Substitutions in a nanobody directed at a Lar family protein

The surface covered by the modelled nanobody comprised short strands and neighbouring loops of the target, a Lar family restriction alleviation protein from Zoogloeaceae. All structures and binding effects described here were computed, and none was measured.

Target sequence: MIPDALPCPFCGGAATVEDEPWVFGVRIARGLCLDCGAHGKEVQFRPGPDDGARDEAHYAAACAWNTRA

Starting nanobody: QVQLQESGGGLVQAGGSLRLSCAASERLDSFKIMGWFRQGPGKEREFAAAIAIKIDRTYYADSVKGRFTISRDNDKNTVYLQMNSLKPDDTAVYYCAALVRSSGGYYYEAGYYDYWGQGTQVTVSS

Structure prediction before any mutation:
């Protein structure tokens, strides 16, 4: 079960998890505030033929985002 | 209440282009993110594109990246989806969606969004 990202700890704004390309087929996932642009710890992953690696990275990024203070 | 109205759908031949519009009843800067979802025949509703209004970030499904462009016109309270190089697989009802609440979630999941339009049909013939 993948947790929802909590509201931004800095401004209380809406939050999501995104991923984007980095280098050599590696992508990074992170939490992100849609209001102020703050972002959480980046989690690197390499996409496979299914969504498993992406789902694991989004889970880790959401957890890292949610533990920020 | 926020209301969203899609327009611009229609019939187009493969390789053609269409621009969809989503007019909002509120200023765009009152939204966190606006997106486009689509539901093809016999398929589940799927994410196509989104724009995070305040931070001006755009997101695309892999199936449309490079062909679709999401944009906005703040003066008209309208978000657009420019669809180029259309394929028969792009045939779907396209829905506009918006998030107003300060909640967490995933921009590619329909349950993240608060408000929905009624949809506009896009049909791409081969």
């Amino acid at each position: 079960m993948i947790p929802d990202a909590l509201p931004c700890p800095f401004c209380g704004g809406a939050a999501t998890v995104e991923d984007e390309p980095w280098v050599f087929g590696v992508r990074i996932a992170r939490g992100l505030c849609l209001d102020c642009g703050a972002h959480g710890k980046e989690v690197q992953f390499r996409p496979g033929p299914d969504d498993g690696a992406r789902d694991e990275a989004h889970y880790a990024a959401a957890c890292a985002w949610n533990t920020r203070a | 209440q926020v209301q969203l109205q899609e327009s611009g759908g229609g019939l187009v031949q493969a390789g053609g282009s269409l621009r969809l519009s989503c007019a909002a009843s509120e200023r765009l800067d009152s939204f966190k993110i606006m997106g486009w979802f689509r539901q093809g025949p016999g398929k589940e509703r799927e994410f196509a594109a989104a724009i995070a209004i305040k931070i001006d970030r755009t997101y695309y499904a892999d199936s449309v990246k490079g062909r679709f462009t999401i944009s906005r016109d703040n003066d008209k309270n309208t978000v657009y989806l420019q669809m180029n190089s259309l394929k028969p697989d792009d045939t779907a009802v396209y829905y506009c969606a918006a998030l107003v609440r300060s909640s967490g979630g995933y921009y590619y999941e329909a349950g993240y969004y608060d408000y929905w339009g009624q949809g506009t049909q896009v049909t791409v013939s081969s």

Residues were numbered sequentially along each chain, without an antibody numbering scheme. Each variant was built on and compared with the template, meaning the best design up to that point. The starting nanobody could not be placed reliably on the target, so its contacts were unknown.

The first variant, Y107D+Y112L, replaced two tyrosines in the binder's CDR3 loop with an acid and an aliphatic residue. It was a poorer predicted binder. Its placement was also uncertain, leaving no contacts to explain the result.

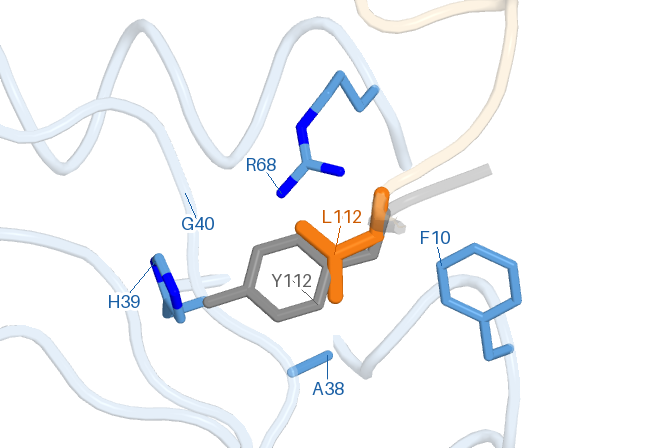
Y112L near target F10, H39 and R68, with the old binder overlaid on the new pose (old side chain gray, new orange, target residues blue). The close-ups each come from a single predicted structure, whose polar contacts are dashed; a bond that most other predictions lack is treated as absent in the text.

G105E put an acidic side chain on a CDR3 glycine. A predicted loss followed, again without a defined binding mode. Added charge or reduced loop flexibility may have been responsible.

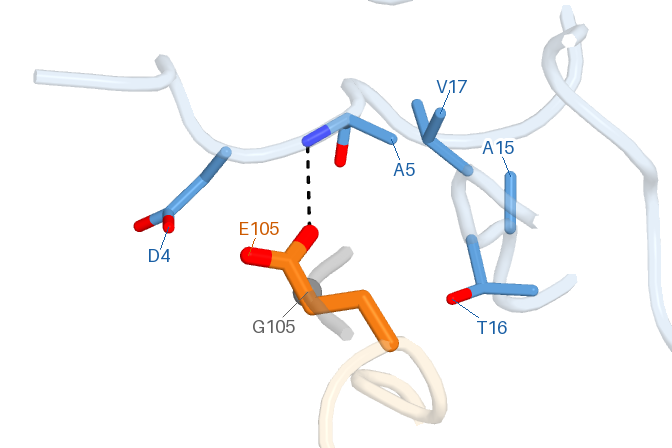
G105E with target D4, A5, A15, T16 and V17.

G105A+Y106F added only a methyl group to that glycine and removed the hydroxyl from its neighbour. Predicted binding was essentially unchanged, and the template was kept. Neither design settled into a clear orientation.

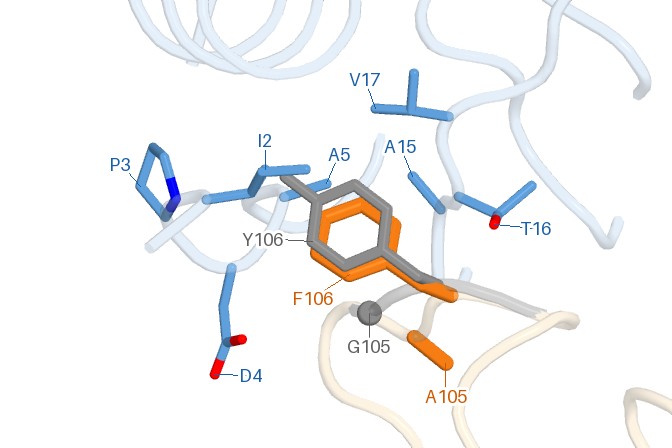
G105A+Y106F beside target I2, D4, A15 and T16.

R57A+Y112M removed a positive charge from CDR2 and an aromatic ring from CDR3. The pair was predicted to destabilize the complex. The interface remained unresolved, and the two effects could not be separated.

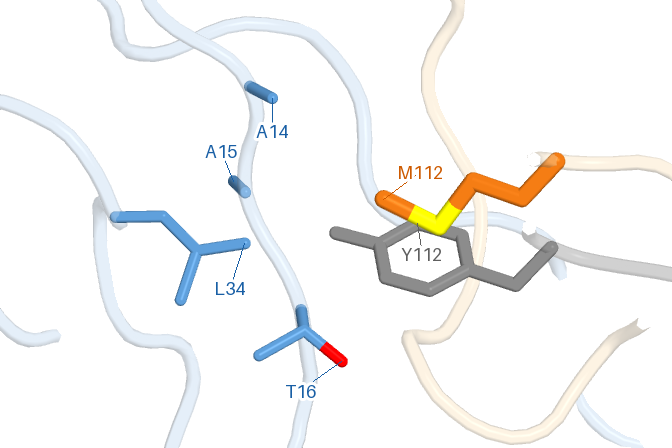
Y112M with target A14, A15, T16 and L34.

L99P+G105A restricted the CDR3 backbone at two positions. This gave a predicted loss, with no dependable structure to interpret. Since G105A had been tolerated alongside Y106F, the proline was the likelier cause, although it was not tested alone.

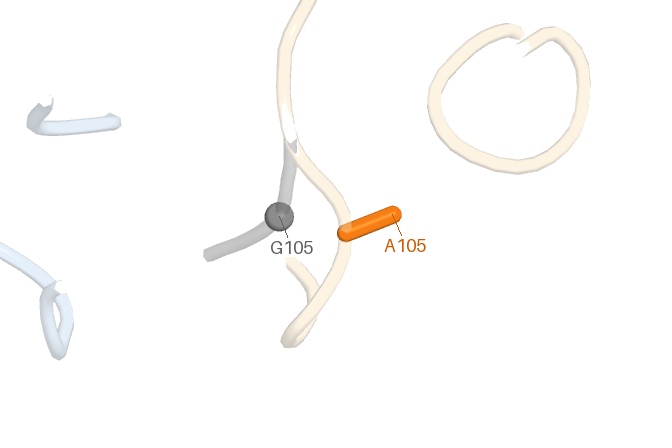
G105A, with the old binder overlaid on the new pose and no target residue near enough to draw.

Y106K+Y107V exchanged adjacent CDR3 tyrosines for lysine and valine. The variant was a better predicted binder and became the template. An interface now emerged in which binder K106 formed a salt bridge with target D4, rested against target I2 and hydrogen-bonded to its backbone. Binder V107 lay against target T16. The charge pair plausibly helped anchor the loop, but the gain belonged to both substitutions jointly.

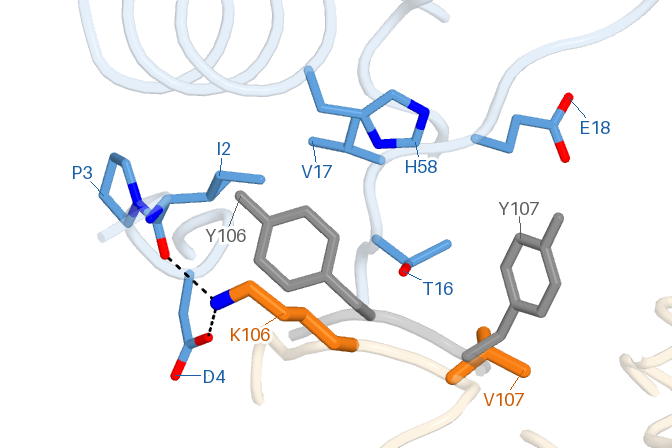
Y106K+Y107V with target I2, D4, T16 and E18.

S103R+Y112F altered two binder residues that hydrogen-bonded to the backbone of target A15, S103 doing so through its own backbone. The result was a predicted gain, and both were carried forward. R103 preserved the main-chain bond, while F112 gave up the tyrosine's bond and contacted target L34. A nonpolar ring may have suited that leucine, though its contribution was not isolated.

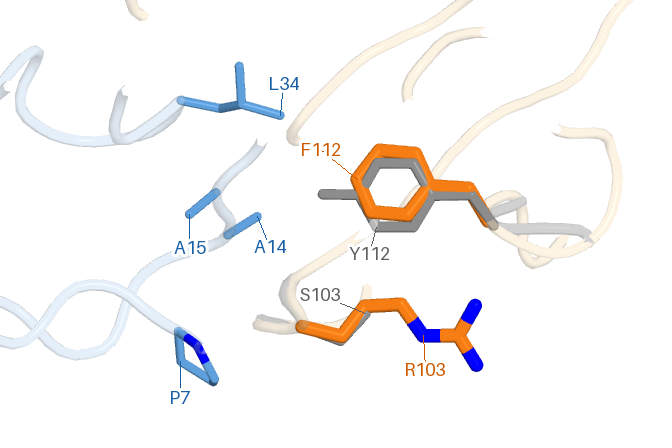
S103R+Y112F among target P7, A14, A15 and L34.

S102M+G104Y enlarged two small CDR3 residues. The serine had lain against target G13, and the glycine had skimmed target D4 through P7 and A15. The predicted loss was large, and the binder no longer had a well-defined position. A tyrosine may have been too bulky where the loop ran alongside the target.

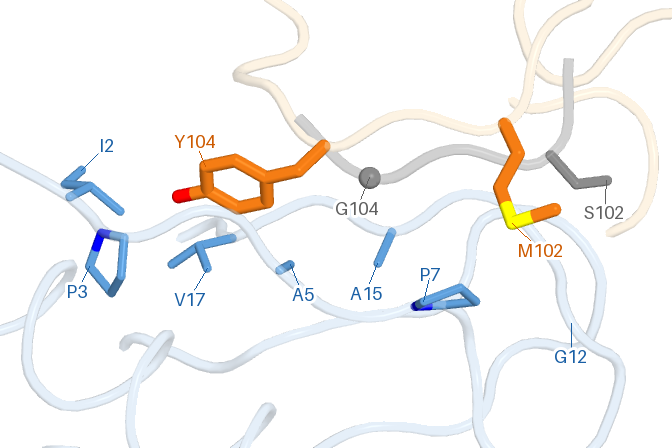
S102M+G104Y near target I2, A5, P7, G12 and A15.

R103E+G104Q changed the same glycine and reversed the charge of the residue bonded to target A15. This was a much poorer predicted binder, with no assignable contacts. Losing glycine was again a possible cause, as was bringing another acid toward an acidic surface.

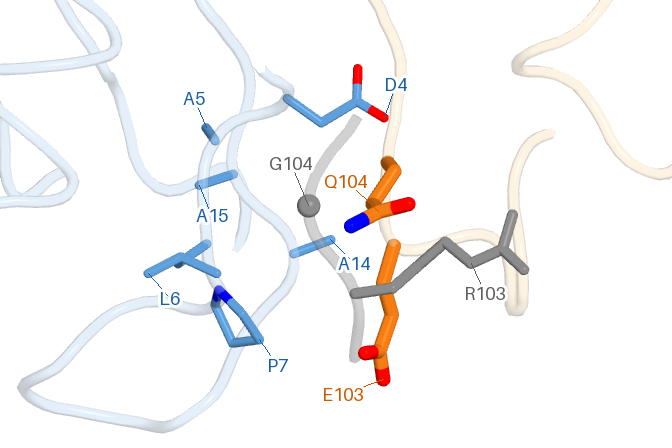
R103E+G104Q with target D4, P7, A14 and A15.

A52F+R103L enlarged a CDR2 alanine that grazed target L34 and made the backbone partner of target A15 hydrophobic. It was predicted to destabilize the complex severely. No reliable orientation remained. Crowding near the target leucine was conceivable, but loss of the arginine could also have mattered.

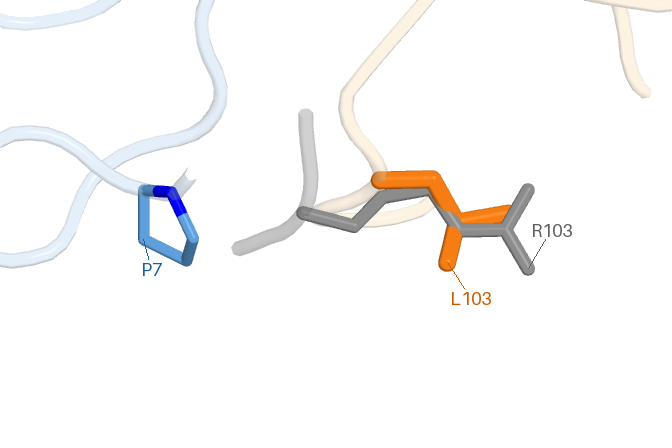
R103L beside target P7.

K54R+F112I replaced the CDR2 lysine salt-bridged to target D35 and the ring lying on target L34. A large predicted loss resulted, and the binding mode became uncertain. Positive charge and hydrophobicity had both been conserved, suggesting that shape mattered at one or both sites.

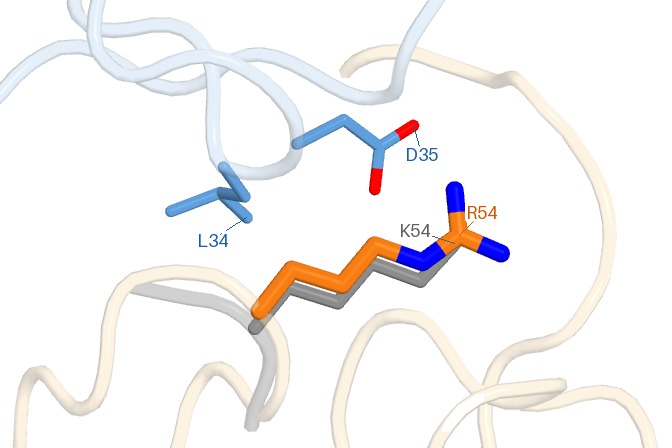
K54R with target L34 and D35.

K106R changed only the lysine that engaged target I2 and D4. The variant was a poorer predicted binder. Arginine kept the salt bridge, hydrogen bond and packing, so the contacts did not explain the preference for lysine.

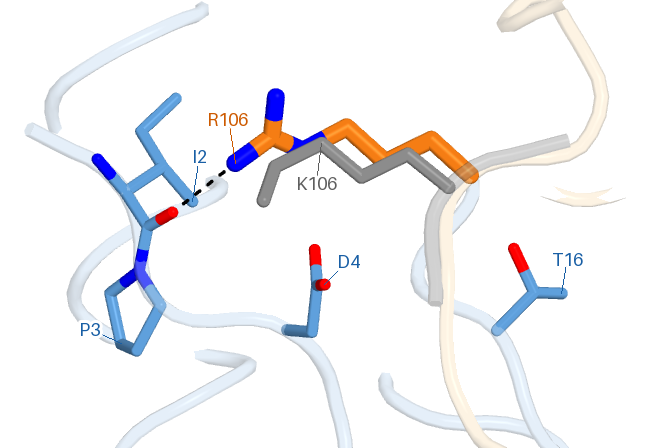
K106R near target I2, P3, D4 and T16.

R101G+S102D removed an arginine in marginal contact with target A14 and put an acid in place of the serine against target G13. The pair was predicted to stabilize the complex and entered the template. Both contacts persisted, but binder D102 sat near the similarly charged target D35, and binder R57 lost its packing against target E18. These changes offered no evident benefit; the glycine may have let CDR3 bend more favourably.

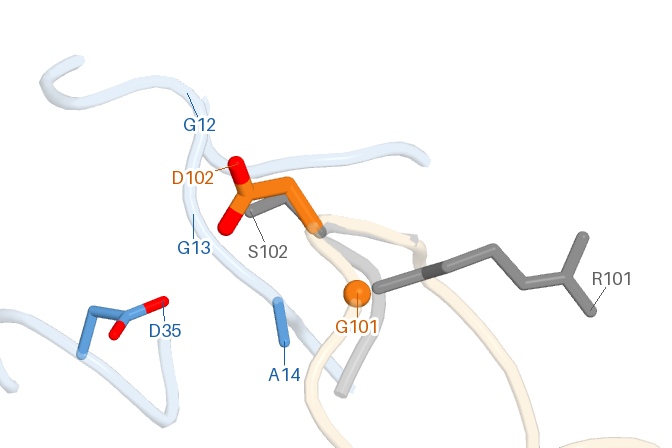
R101G+S102D with target G12, G13, A14 and D35.

V107Y restored the original tyrosine where valine had rested on target T16. It produced a predicted gain and was retained. Y107 kept that packing and added a hydrogen bond from its backbone to T16. Elsewhere, binder G105 gained a main-chain bond with target A5, binder K32 met target L34, and binder D62 approached the like-charged target D51. The larger residue probably seated the loop better, which also suggested that Y106K had driven the earlier paired gain.

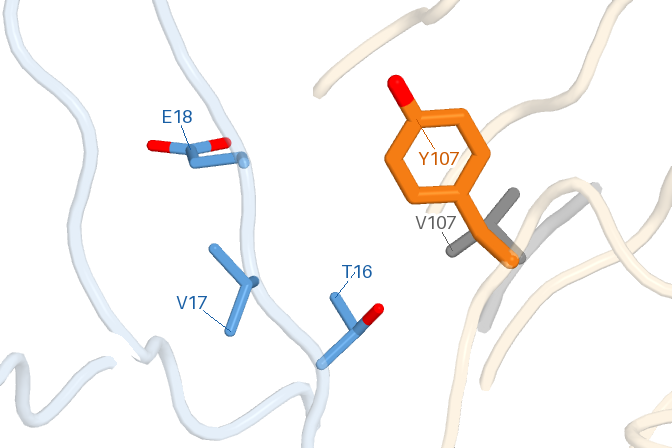
V107Y beside target T16, V17 and E18.

R57E reversed the charge of a CDR2 arginine that, in this template, lay against target E18 and formed salt bridges with E18 and E20, close to target R30. The predicted loss was large. Binder E57 was left near target E18 without either bridge, consistent with attraction having turned into repulsion.

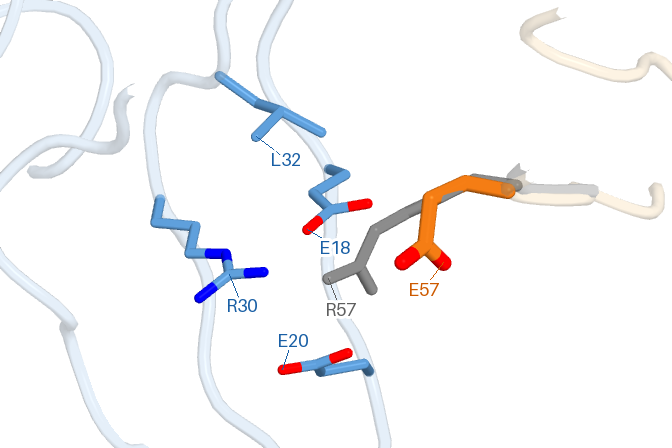
R57E with target E18, E20, R30 and L32.

D102Y+Y108N replaced the aspartate beside target G13 and D35, together with a tyrosine that only brushed target I2. The variant was a far poorer predicted binder. Y102 contacted target A14 and bonded to the backbone of target A5, whereas N108 made no lasting contact. Binder G105 and K106 gained hydrogen bonds to target D4 and H58, respectively, but the main-chain bonds from binder R103 to target A15 and binder G105 to target A5 disappeared. The new contacts apparently could not compensate for disturbed backbone pairing.

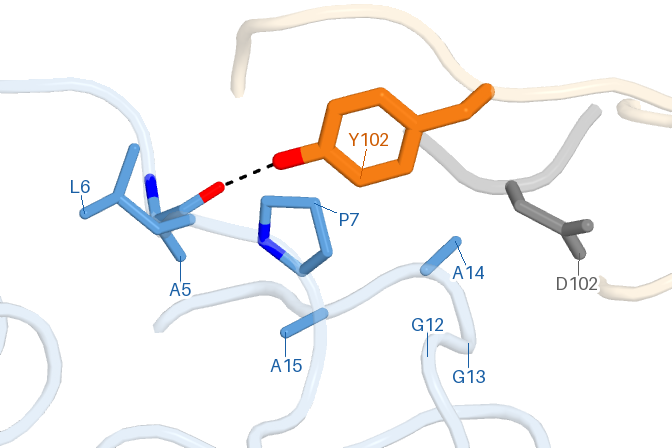
D102Y among target A5, P7, G13, A14 and A15.

K32Y+R103V removed a CDR1 lysine that touched target A14 and L34 and formed a salt bridge with target D35, and also changed the backbone partner of target A15. It was predicted to destabilize the complex greatly, and the binder could no longer be placed with confidence. The missing salt bridge, or a branched residue constraining CDR3, could have accounted for this.

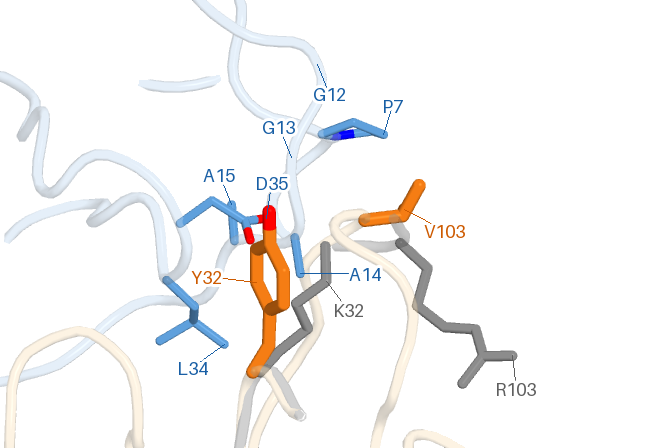
K32Y+R103V, overlaid on the earlier design's pose, with target P7, A14, A15, L34 and D35.

The best design overall was the template established by V107Y. It differed from the start by R101G+S102D+S103R+Y106K+Y112F and was a far better predicted binder, with a confidently modelled interface.

Final nanobody: QVQLQESGGGLVQAGGSLRLSCAASERLDSFKIMGWFRQGPGKEREFAAAIAIKIDRTYYADSVKGRFTISRDNDKNTVYLQMNSLKPDDTAVYYCAALVGDRGGKYYEAGFYDYWGQGTQVTVSS

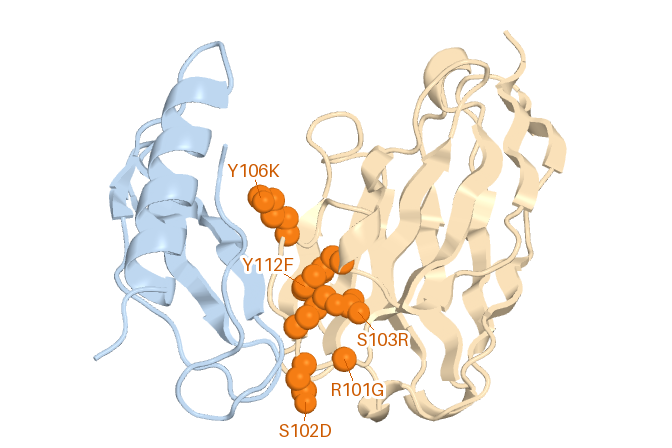
The final complex, with the target pale blue, the binder pale orange and side chains differing from the start as orange spheres.

Taken together, the predictions favoured a binder that met the target's acidic residues with positive side chains: lysine at 106 for target D4, arginine at 57 for target E18 and E20, and lysines at 32 and 54 for target D35. Single substitutions supported the choices at 57 and 106, whereas those at 32 and 54 rested on contacts and paired changes. Nonpolar binder residues I33, I55 and F112 covered target L34, and binder Y59 hydrogen-bonded to target E18. In CDR3, the favoured arrangement paired the backbone of R103 with target A15 and that of G105 with target A5 and A15, with tyrosine preferred to valine at 107 against target T16.

The predictions argued against an acid at binder position 57 and against even the conservative change to arginine at 106. Less certainly, because the substitutions came in pairs, they disfavoured replacing G104, placing bulky residues at 52 or 102, and exchanging R103 for an acidic or aliphatic residue. Preserving the backbone fit of CDR3 appeared more valuable than adding contacts around it.